An antibody Fv against a staphylococcal helix-turn-helix regulator

The target was a helix-turn-helix transcriptional regulator from Staphylococcus, or possibly one domain of it.

Target sequence: MENHVKKFRTRNNWNQEELAKKVDVSRQIISLIERNRLIPSVIVATKIAKNFSINVENLFILEDKE

Starting Fv: VH: QVQLQQSGAELVRAGSSVKMSCKASGYNFTIREINWVKQRPGQGLEWIGYIKPSSGTTSYNEKFKGKTTLTVDRSSSTAYMQLRSLTSEDAAVYFCARLAYQFIFGGGYYFDSWGQGTTLTVSS VL: DIQMTQTTSSLSASLGDRVTISCRASQDIFNVLNWYQQKPDGTVKLLIYYASRLHSGVPSRFSGSGSGTDYSLTISNLEHEDIATYFCQQIAGEPLTFGGGTKLEIK

The two are predicted to dock like this:
Amino acid sequence: MENHVKKFRTRNNWNQEELAKKVDVSRQIISLIERNRLIPSVIVATKIAKNFSINVENLFILEDKE
Amino acid sequence: QVQLQQSGAELVRAGSSVKMSCKASGYNFTIREINWVKQRPGQGLEWIGYIKPSSGTTSYNEKFKGKTTLTVDRSSSTAYMQLRSLTSEDAAVYFCARLAYQFIFGGGYYFDSWGQGTTLTVSS
Amino acid sequence: DIQMTQTTSSLSASLGDRVTISCRASQDIFNVLNWYQQKPDGTVKLLIYYASRLHSGVPSRFSGSGSGTDYSLTISNLEHEDIATYFCQQIAGEPLTFGGGTKLEIK
Repeated sequence: MENHVKKFRTRNNWNQEELAKKVDVSRQIISLIERNRLIPSVIVATKIAKNFSINVENLFILEDKE
Repeated sequence: QVQLQQSGAELVRAGSSVKMSCKASGYNFTIREINWVKQRPGQGLEWIGYIKPSSGTTSYNEKFKGKTTLTVDRSSSTAYMQLRSLTSEDAAVYFCARLAYQFIFGGGYYFDSWGQGTTLTVSS
Repeated sequence: DIQMTQTTSSLSASLGDRVTISCRASQDIFNVLNWYQQKPDGTVKLLIYYASRLHSGVPSRFSGSGSGTDYSLTISNLEHEDIATYFCQQIAGEPLTFGGGTKLEIK
């Protein structure tokens, strides 16, 4: 799965701590998501997308499923 | 039935190189990373690295940089691992494994399918 | 590097027993931890992912728990097919690392 969390976060000039506070998670959780080590819950994914004013499907790009 | 079929056992001289394969079937090869894992006799598991079949992008455990090269052939749905400058420390069973996830509930990634392993023996 | 420690390298139990295998991380891994079973023939299977989630097709007598740095795998009602070595894995950081394994024997 490809994600653009880091791209949109840096475009807003936010560090990981700032985004973490905006979506009520730890900075480490943001780091894990950005490095594709953790897939956020729908709730967290939606909060991140709202902070960037984009749809979730434009933030997290799913591959075609087999 | 996702399947990773690895190449057969290898007996190779110290100082030479070996290239082993991992053929994927039952899914779209290009959408999942292939990871490689080393297991020495009676020992635990060591992560070597991964390759993304879609782009050829790799990441290596620092211990294996310079020792290993990961490649793919998308047309045959096959991942390859080459080990160079073989020593007795390289004698092991080597696994390939597919990285997977489930999206709906979130969580982590995991290796949901493993090859059967390729045994490498190094002769002096 | 994140070190994963399984302090028990082998354990022996009877059919029908309940056993718990421990795994400790050198730092918080936020439940980004998996459990694998390696049968004596070398075959490796996923059991548990994200610390506590049962992989499809795995018997419900397997369960995972823990958080932070301390995790465990519990096997209830031991069966002969459970003779295997069990490995934890963190995937929170590269390099991905495994515990040293716990070999389970049935007496």

Residues were numbered sequentially along each chain. The target's site combined helical residues, including Q28, I29, L32 and R35, with a loop from N36 to S41, the N-terminal M1 and a tail around L62 and E63. CDR-H3 lay against the loop and M1, CDR-H1 met the tail, and VL covered the helical patch along with R37 and L38.

All structures were modeled, and every statement about binding was a prediction drawn from those models, with nothing measured. Each mutant was built on the template, the best design up to that point, and compared with it.

VH I104->F was predicted to leave binding about the same. The isoleucine, in CDR-H3, had no steady contact, and phenylalanine only grazed target V42, while VL I91 lost its contact with target R37. The extra bulk apparently found little to rest on, and the template stayed.

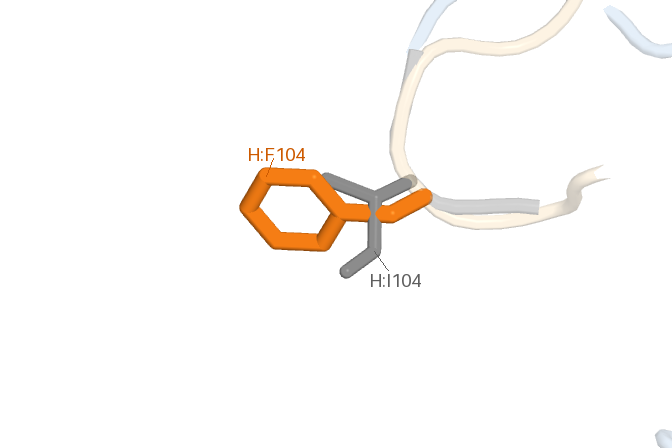
VH I104->F, with the old side chain gray and the new one orange; target residues, blue in the close-ups, were too distant to draw here. Throughout, dashed lines are the polar contacts of just the one model drawn; only those that persist from model to model count as bonds in the text.

For VH Y101->G/G106->D, both in CDR-H3, little change in affinity was expected. Glycine gave up the tyrosine's packing on target M1 and I39 and its hydrogen bond to E63. Position 106, previously a glancing contact, now made backbone hydrogen bonds with target I39 and P40 and leaned on S41. Gain may have offset loss, though neither mutation was tested alone, and neither was kept.

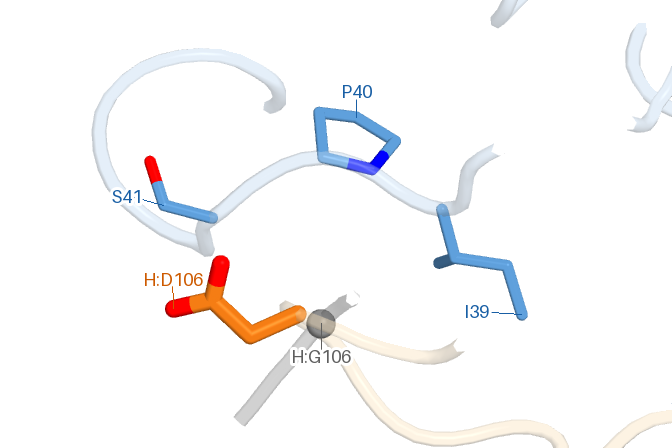
VH G106->D with target I39, P40 and S41.

VH R98->G/G107->K was predicted to weaken binding greatly. R98, at the base of CDR-H3, had no steady target contact, whereas G107 had hydrogen bonded, backbone to backbone, with target I39. The mutant could not be placed reliably on the target. Either mutation might have disturbed the loop's shape.

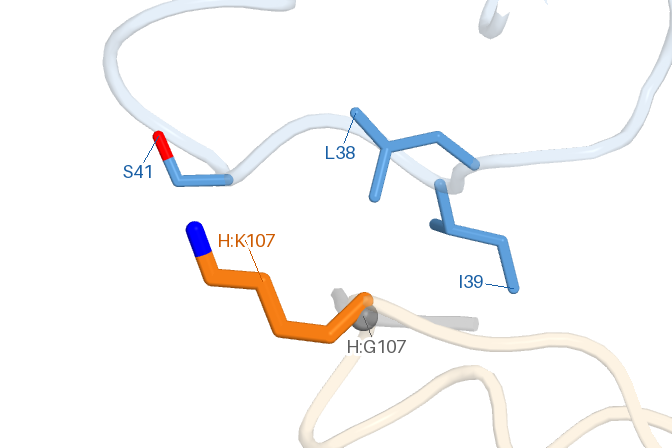
VH G107->K with target L38, I39 and S41.

With VH Y101->I, the Fv was predicted to bind far more weakly. No trustworthy model of the complex emerged. Isoleucine lacked both the flat ring that had lain on target M1 and I39 and the hydroxyl that could reach E63. Since glycine had been tolerated here alongside G106->D, a poorly fitting branched side chain may have added to the cost.

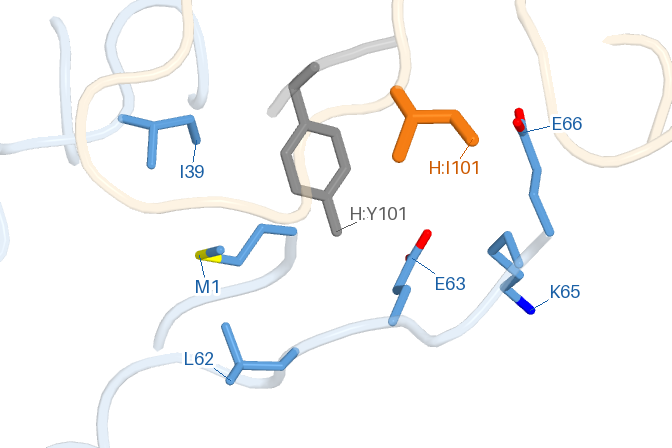
VH Y101->I with target M1, I39, L62 and E63.

VH Y109->N was expected to make little difference to affinity. This CDR-H3 tyrosine had rested on target N36, R37 and I39. Asparagine kept the contact with R37 and hydrogen bonded to the backbone of N36, plausibly making up for the lost ring. The template was unchanged.

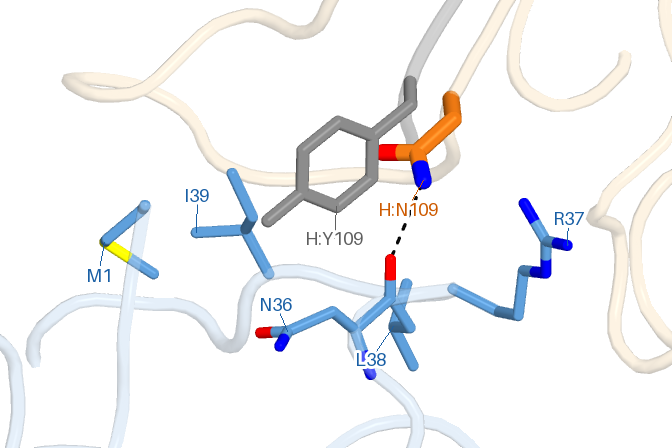
VH Y109->N with target M1 and N36 through I39.

VH Y101->L was expected to reduce affinity. As with isoleucine, the binding mode was uncertain, suggesting that an aliphatic side chain was a poor stand-in for tyrosine against target M1, I39 and E63.

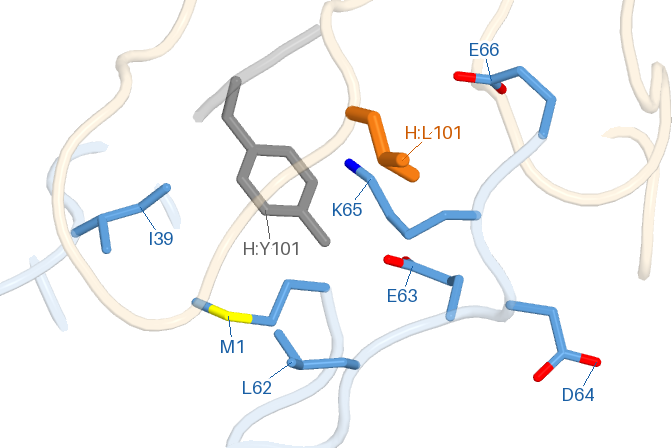
VH Y101->L, laid onto the template's pose, with target M1, I39, L62 and E63.

VL Y50->M was predicted to strengthen binding. Both residues at this CDR-L2 position packed against target L38, so the contacts alone did not explain the gain. A flexible, nonpolar methionine may have fitted the leucine more closely than a rigid ring. This mutant became the template.

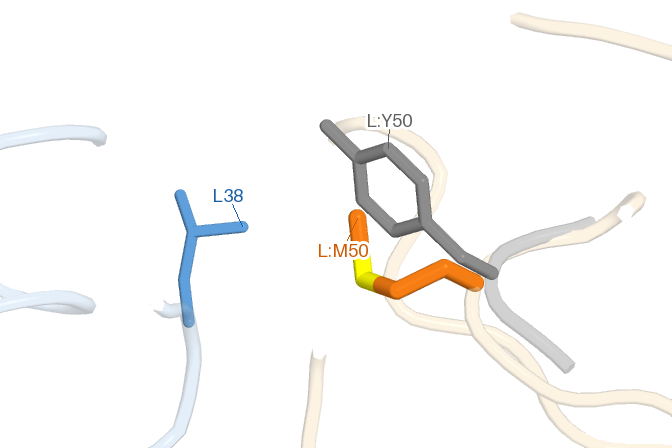
VL Y50->M with target L38.

A large drop in affinity was expected for VH Y101->L/VL V32->Q. The tyrosine had contacted target M1 and E63, and the CDR-L1 valine had packed on target L32. The mutant had no dependable pose. Polar glutamine beside a leucine may have compounded the problem already seen at VH 101, but its share was not isolated.

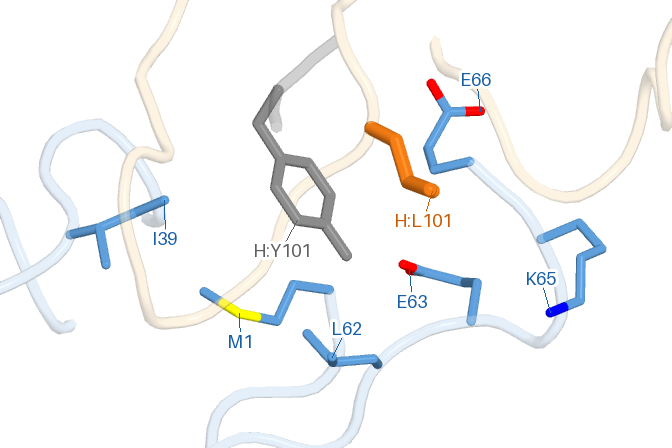
VH Y101->L, laid onto the template's pose, with target M1, I39, L62 and E63.

VH G107->R was predicted to weaken binding sharply. The backbone hydrogen bond to target I39 survived, but the neighbors shifted: VH F103 lost target I39, and VH F105 exchanged target V56 for P40. A side chain here seemed to displace the hydrophobic tip of CDR-H3, which could also account for the earlier lysine result.

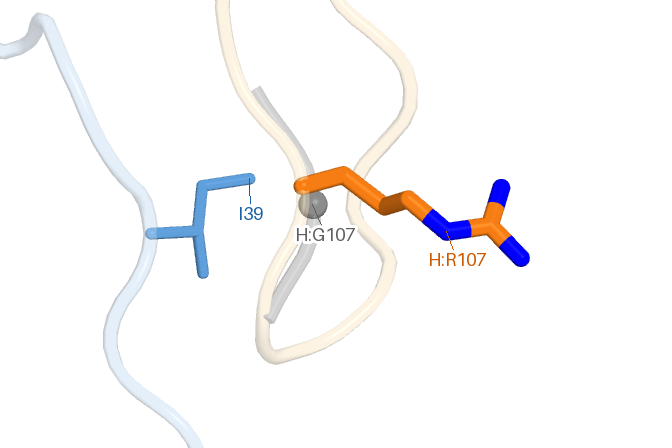
VH G107->R with target I39.

The mutant VH R98->I/F103->G was predicted to bind more weakly. In this template R98 formed a salt bridge with target E66, which isoleucine could not. F103 had covered target M1, I39 and L62, whereas glycine merely brushed I39. The backbone bonds from VH G106 and G107 to target I39 also disappeared, as did VL M50's contact with target L38. The whole interface appeared to loosen, though the two mutations could not be separated.

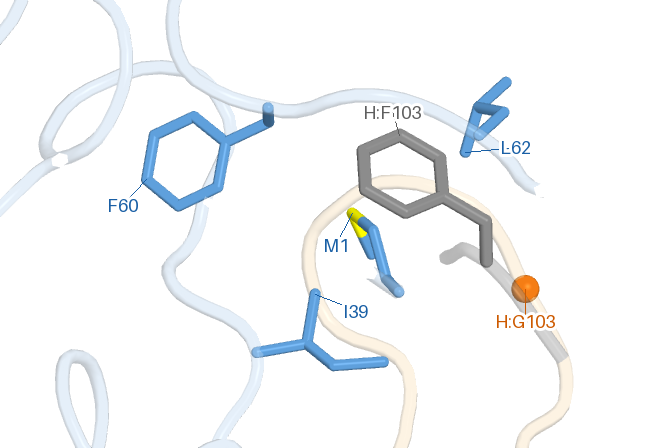
VH F103->G with target M1, I39, F60 and L62.

VH Y109->F was expected to enhance affinity. Removing the hydroxyl cost a hydrogen bond to target N36, but the ring kept its packing on N36, R37 and L38 and added I39. VL V32 also gained contact with target L38, and VL E94 a salt bridge with target R37. The nonpolar ring probably settled better along the loop, and the mutation entered the template.

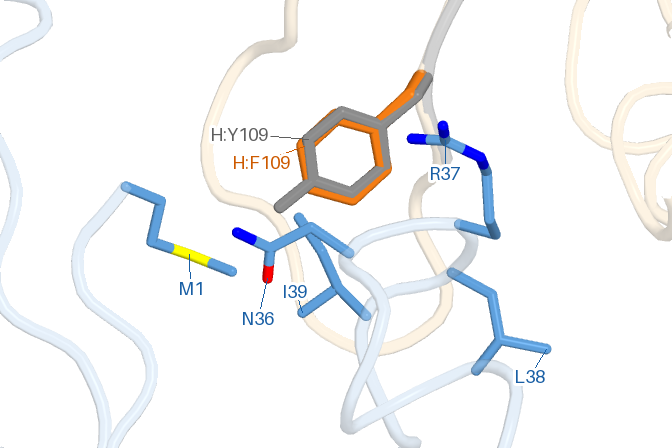
VH Y109->F with target M1 and N36 through I39.

Weaker binding was predicted for VH F103->R. Phenylalanine had sat among target M1, I39, F60 and L62, and arginine abandoned that hydrophobic cluster for a salt bridge with E66. VH I31, R32 and Y101 all lost their hold on target E63, with R32 moving to target D64 and Y101 to target I39 and the L62 backbone. The new contacts apparently did not repay the lost packing.

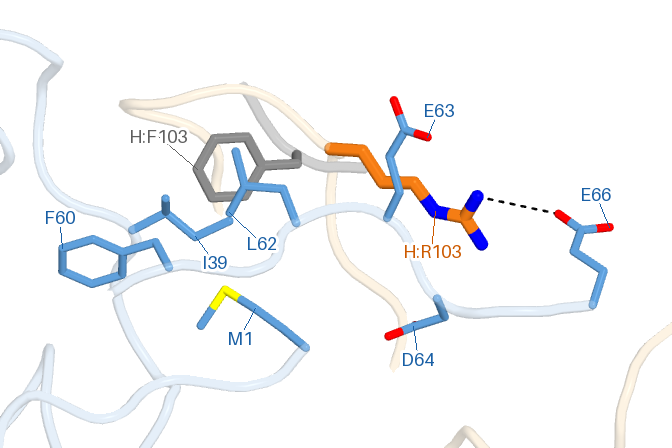
VH F103->R with target M1, I39, F60, L62 and E66.

VH L99->F/Y101->F was expected to reduce affinity. In CDR-H3, F99 packed on target R37, which leucine had hardly reached, but the salt bridge from VH E33 to that arginine vanished. F101 lay on target M1 and L62 without the hydrogen bond to E63. Either polar loss could have outweighed the added packing.

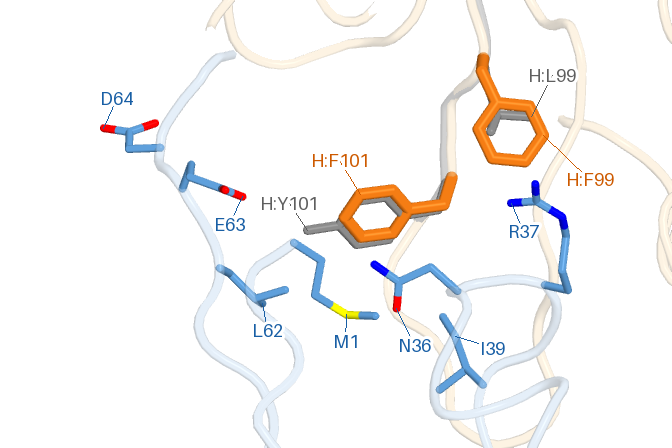
VH L99->F/Y101->F with target M1, R37, L62 and E63.

Binding was predicted to be essentially unchanged by VH I104->V. Both side chains only skimmed target I39, consistent with a position at the edge of the interface. Isoleucine was retained.

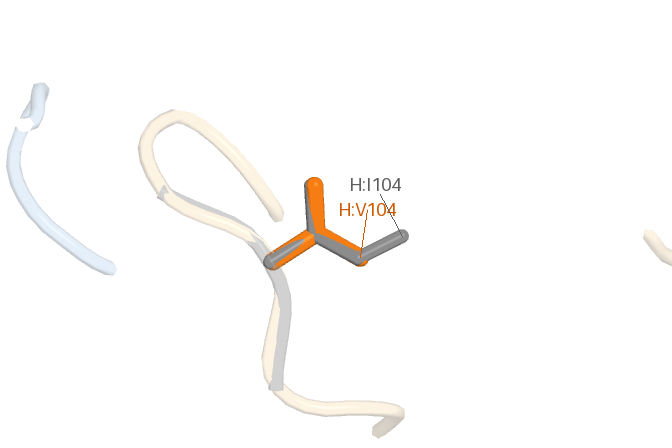
VH I104->V, with no target residue near enough to draw.

VH F109->W/VL F30->Y was predicted to bind more tightly. Tryptophan kept the contacts with target N36 through I39 and extended to M1, although VH E33 lost its salt bridge to target R37. In CDR-L1, tyrosine covered target Q28, I29 and L32 just as phenylalanine had. The broader indole ring offered a plausible explanation, but neither mutation was tested alone. Both were carried forward.

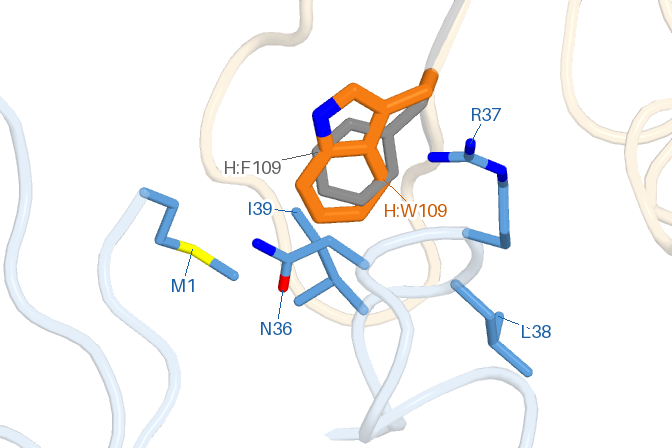
VH F109->W with target M1 and N36 through I39.

VH R32->H was expected to reduce affinity. This CDR-H1 arginine had formed salt bridges with target E63 and E66, while histidine managed only a hydrogen bond to E66. VH Y101 also lost its packing on target E63, though VH F105 gained target P40. Shorter and mostly neutral, histidine was probably a poorer partner for the acidic tail.

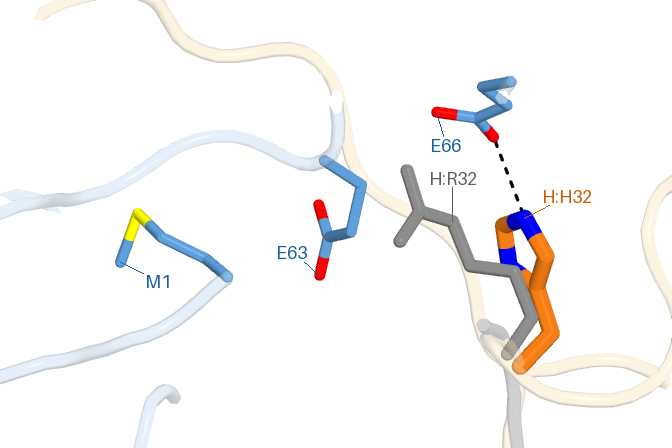
VH R32->H with target M1, E63 and E66.

VH G107->N/VL Y30->G was predicted to weaken binding severely. The mutant had no convincing pose. It put a side chain where glycine had bonded to the backbone of target I39, and removed the ring covering target Q28, I29 and L32. Either change could have been responsible.

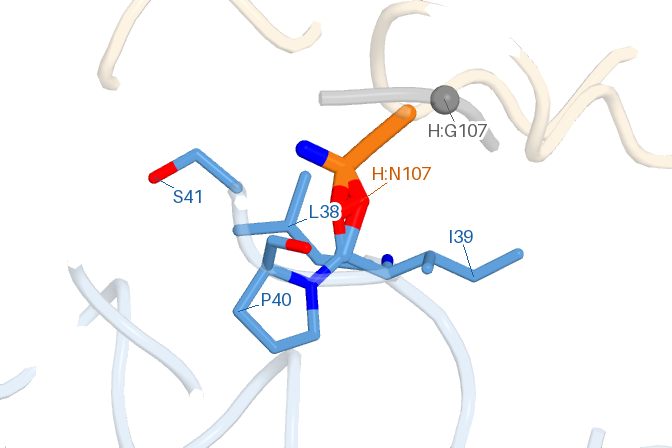
VH G107->N with target L38, I39, P40 and S41.

The best design therefore differed from the start by VH Y109->W/VL F30->Y/VL Y50->M. It was predicted to bind far more tightly than the starting Fv, and its interface was modeled with confidence.

Final Fv: VH: QVQLQQSGAELVRAGSSVKMSCKASGYNFTIREINWVKQRPGQGLEWIGYIKPSSGTTSYNEKFKGKTTLTVDRSSSTAYMQLRSLTSEDAAVYFCARLAYQFIFGGGWYFDSWGQGTTLTVSS VL: DIQMTQTTSSLSASLGDRVTISCRASQDIYNVLNWYQQKPDGTVKLLIYMASRLHSGVPSRFSGSGSGTDYSLTISNLEHEDIATYFCQQIAGEPLTFGGGTKLEIK

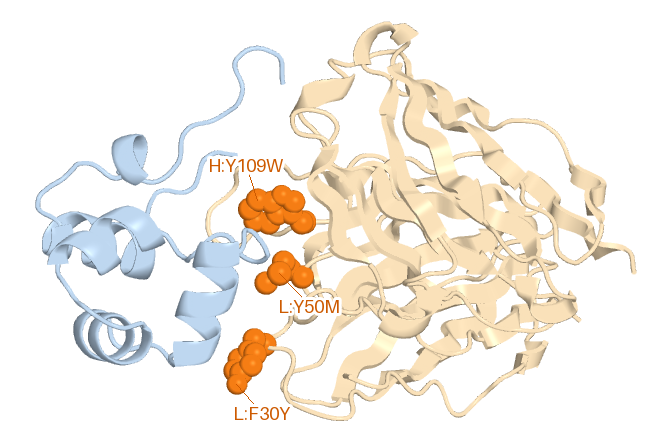
The final complex, with the target pale blue, the Fv pale orange and the side chains that differed from the start as orange spheres.

Overall, the predictions favored broad hydrophobic coverage of the target's central loop. That meant a large aromatic at VH 109 over target N36 through I39, although asparagine had matched tyrosine there, and methionine at VL 50 against target L38. Phenylalanine at VH 103 filled the cluster of target M1, I39, F60 and L62, while glycine at VH 107 let the two backbones pair. The final model also had VH F105 on target V42, A45 and V56, and an aromatic at VL 30 over target Q28, I29 and L32, though neither position was varied alone.

At the acidic tail, the predictions favored arginine at VH 32 for target E63 and E66, and tyrosine at VH 101 for packing combined with a hydrogen bond to E63. VH 104 was indifferent to the hydrophobic residues tried. The changes to avoid were a side chain at VH 107, a branched aliphatic residue at VH 101, loss of the charge at VH 32, and trading the ring at VH 103 for a salt bridge.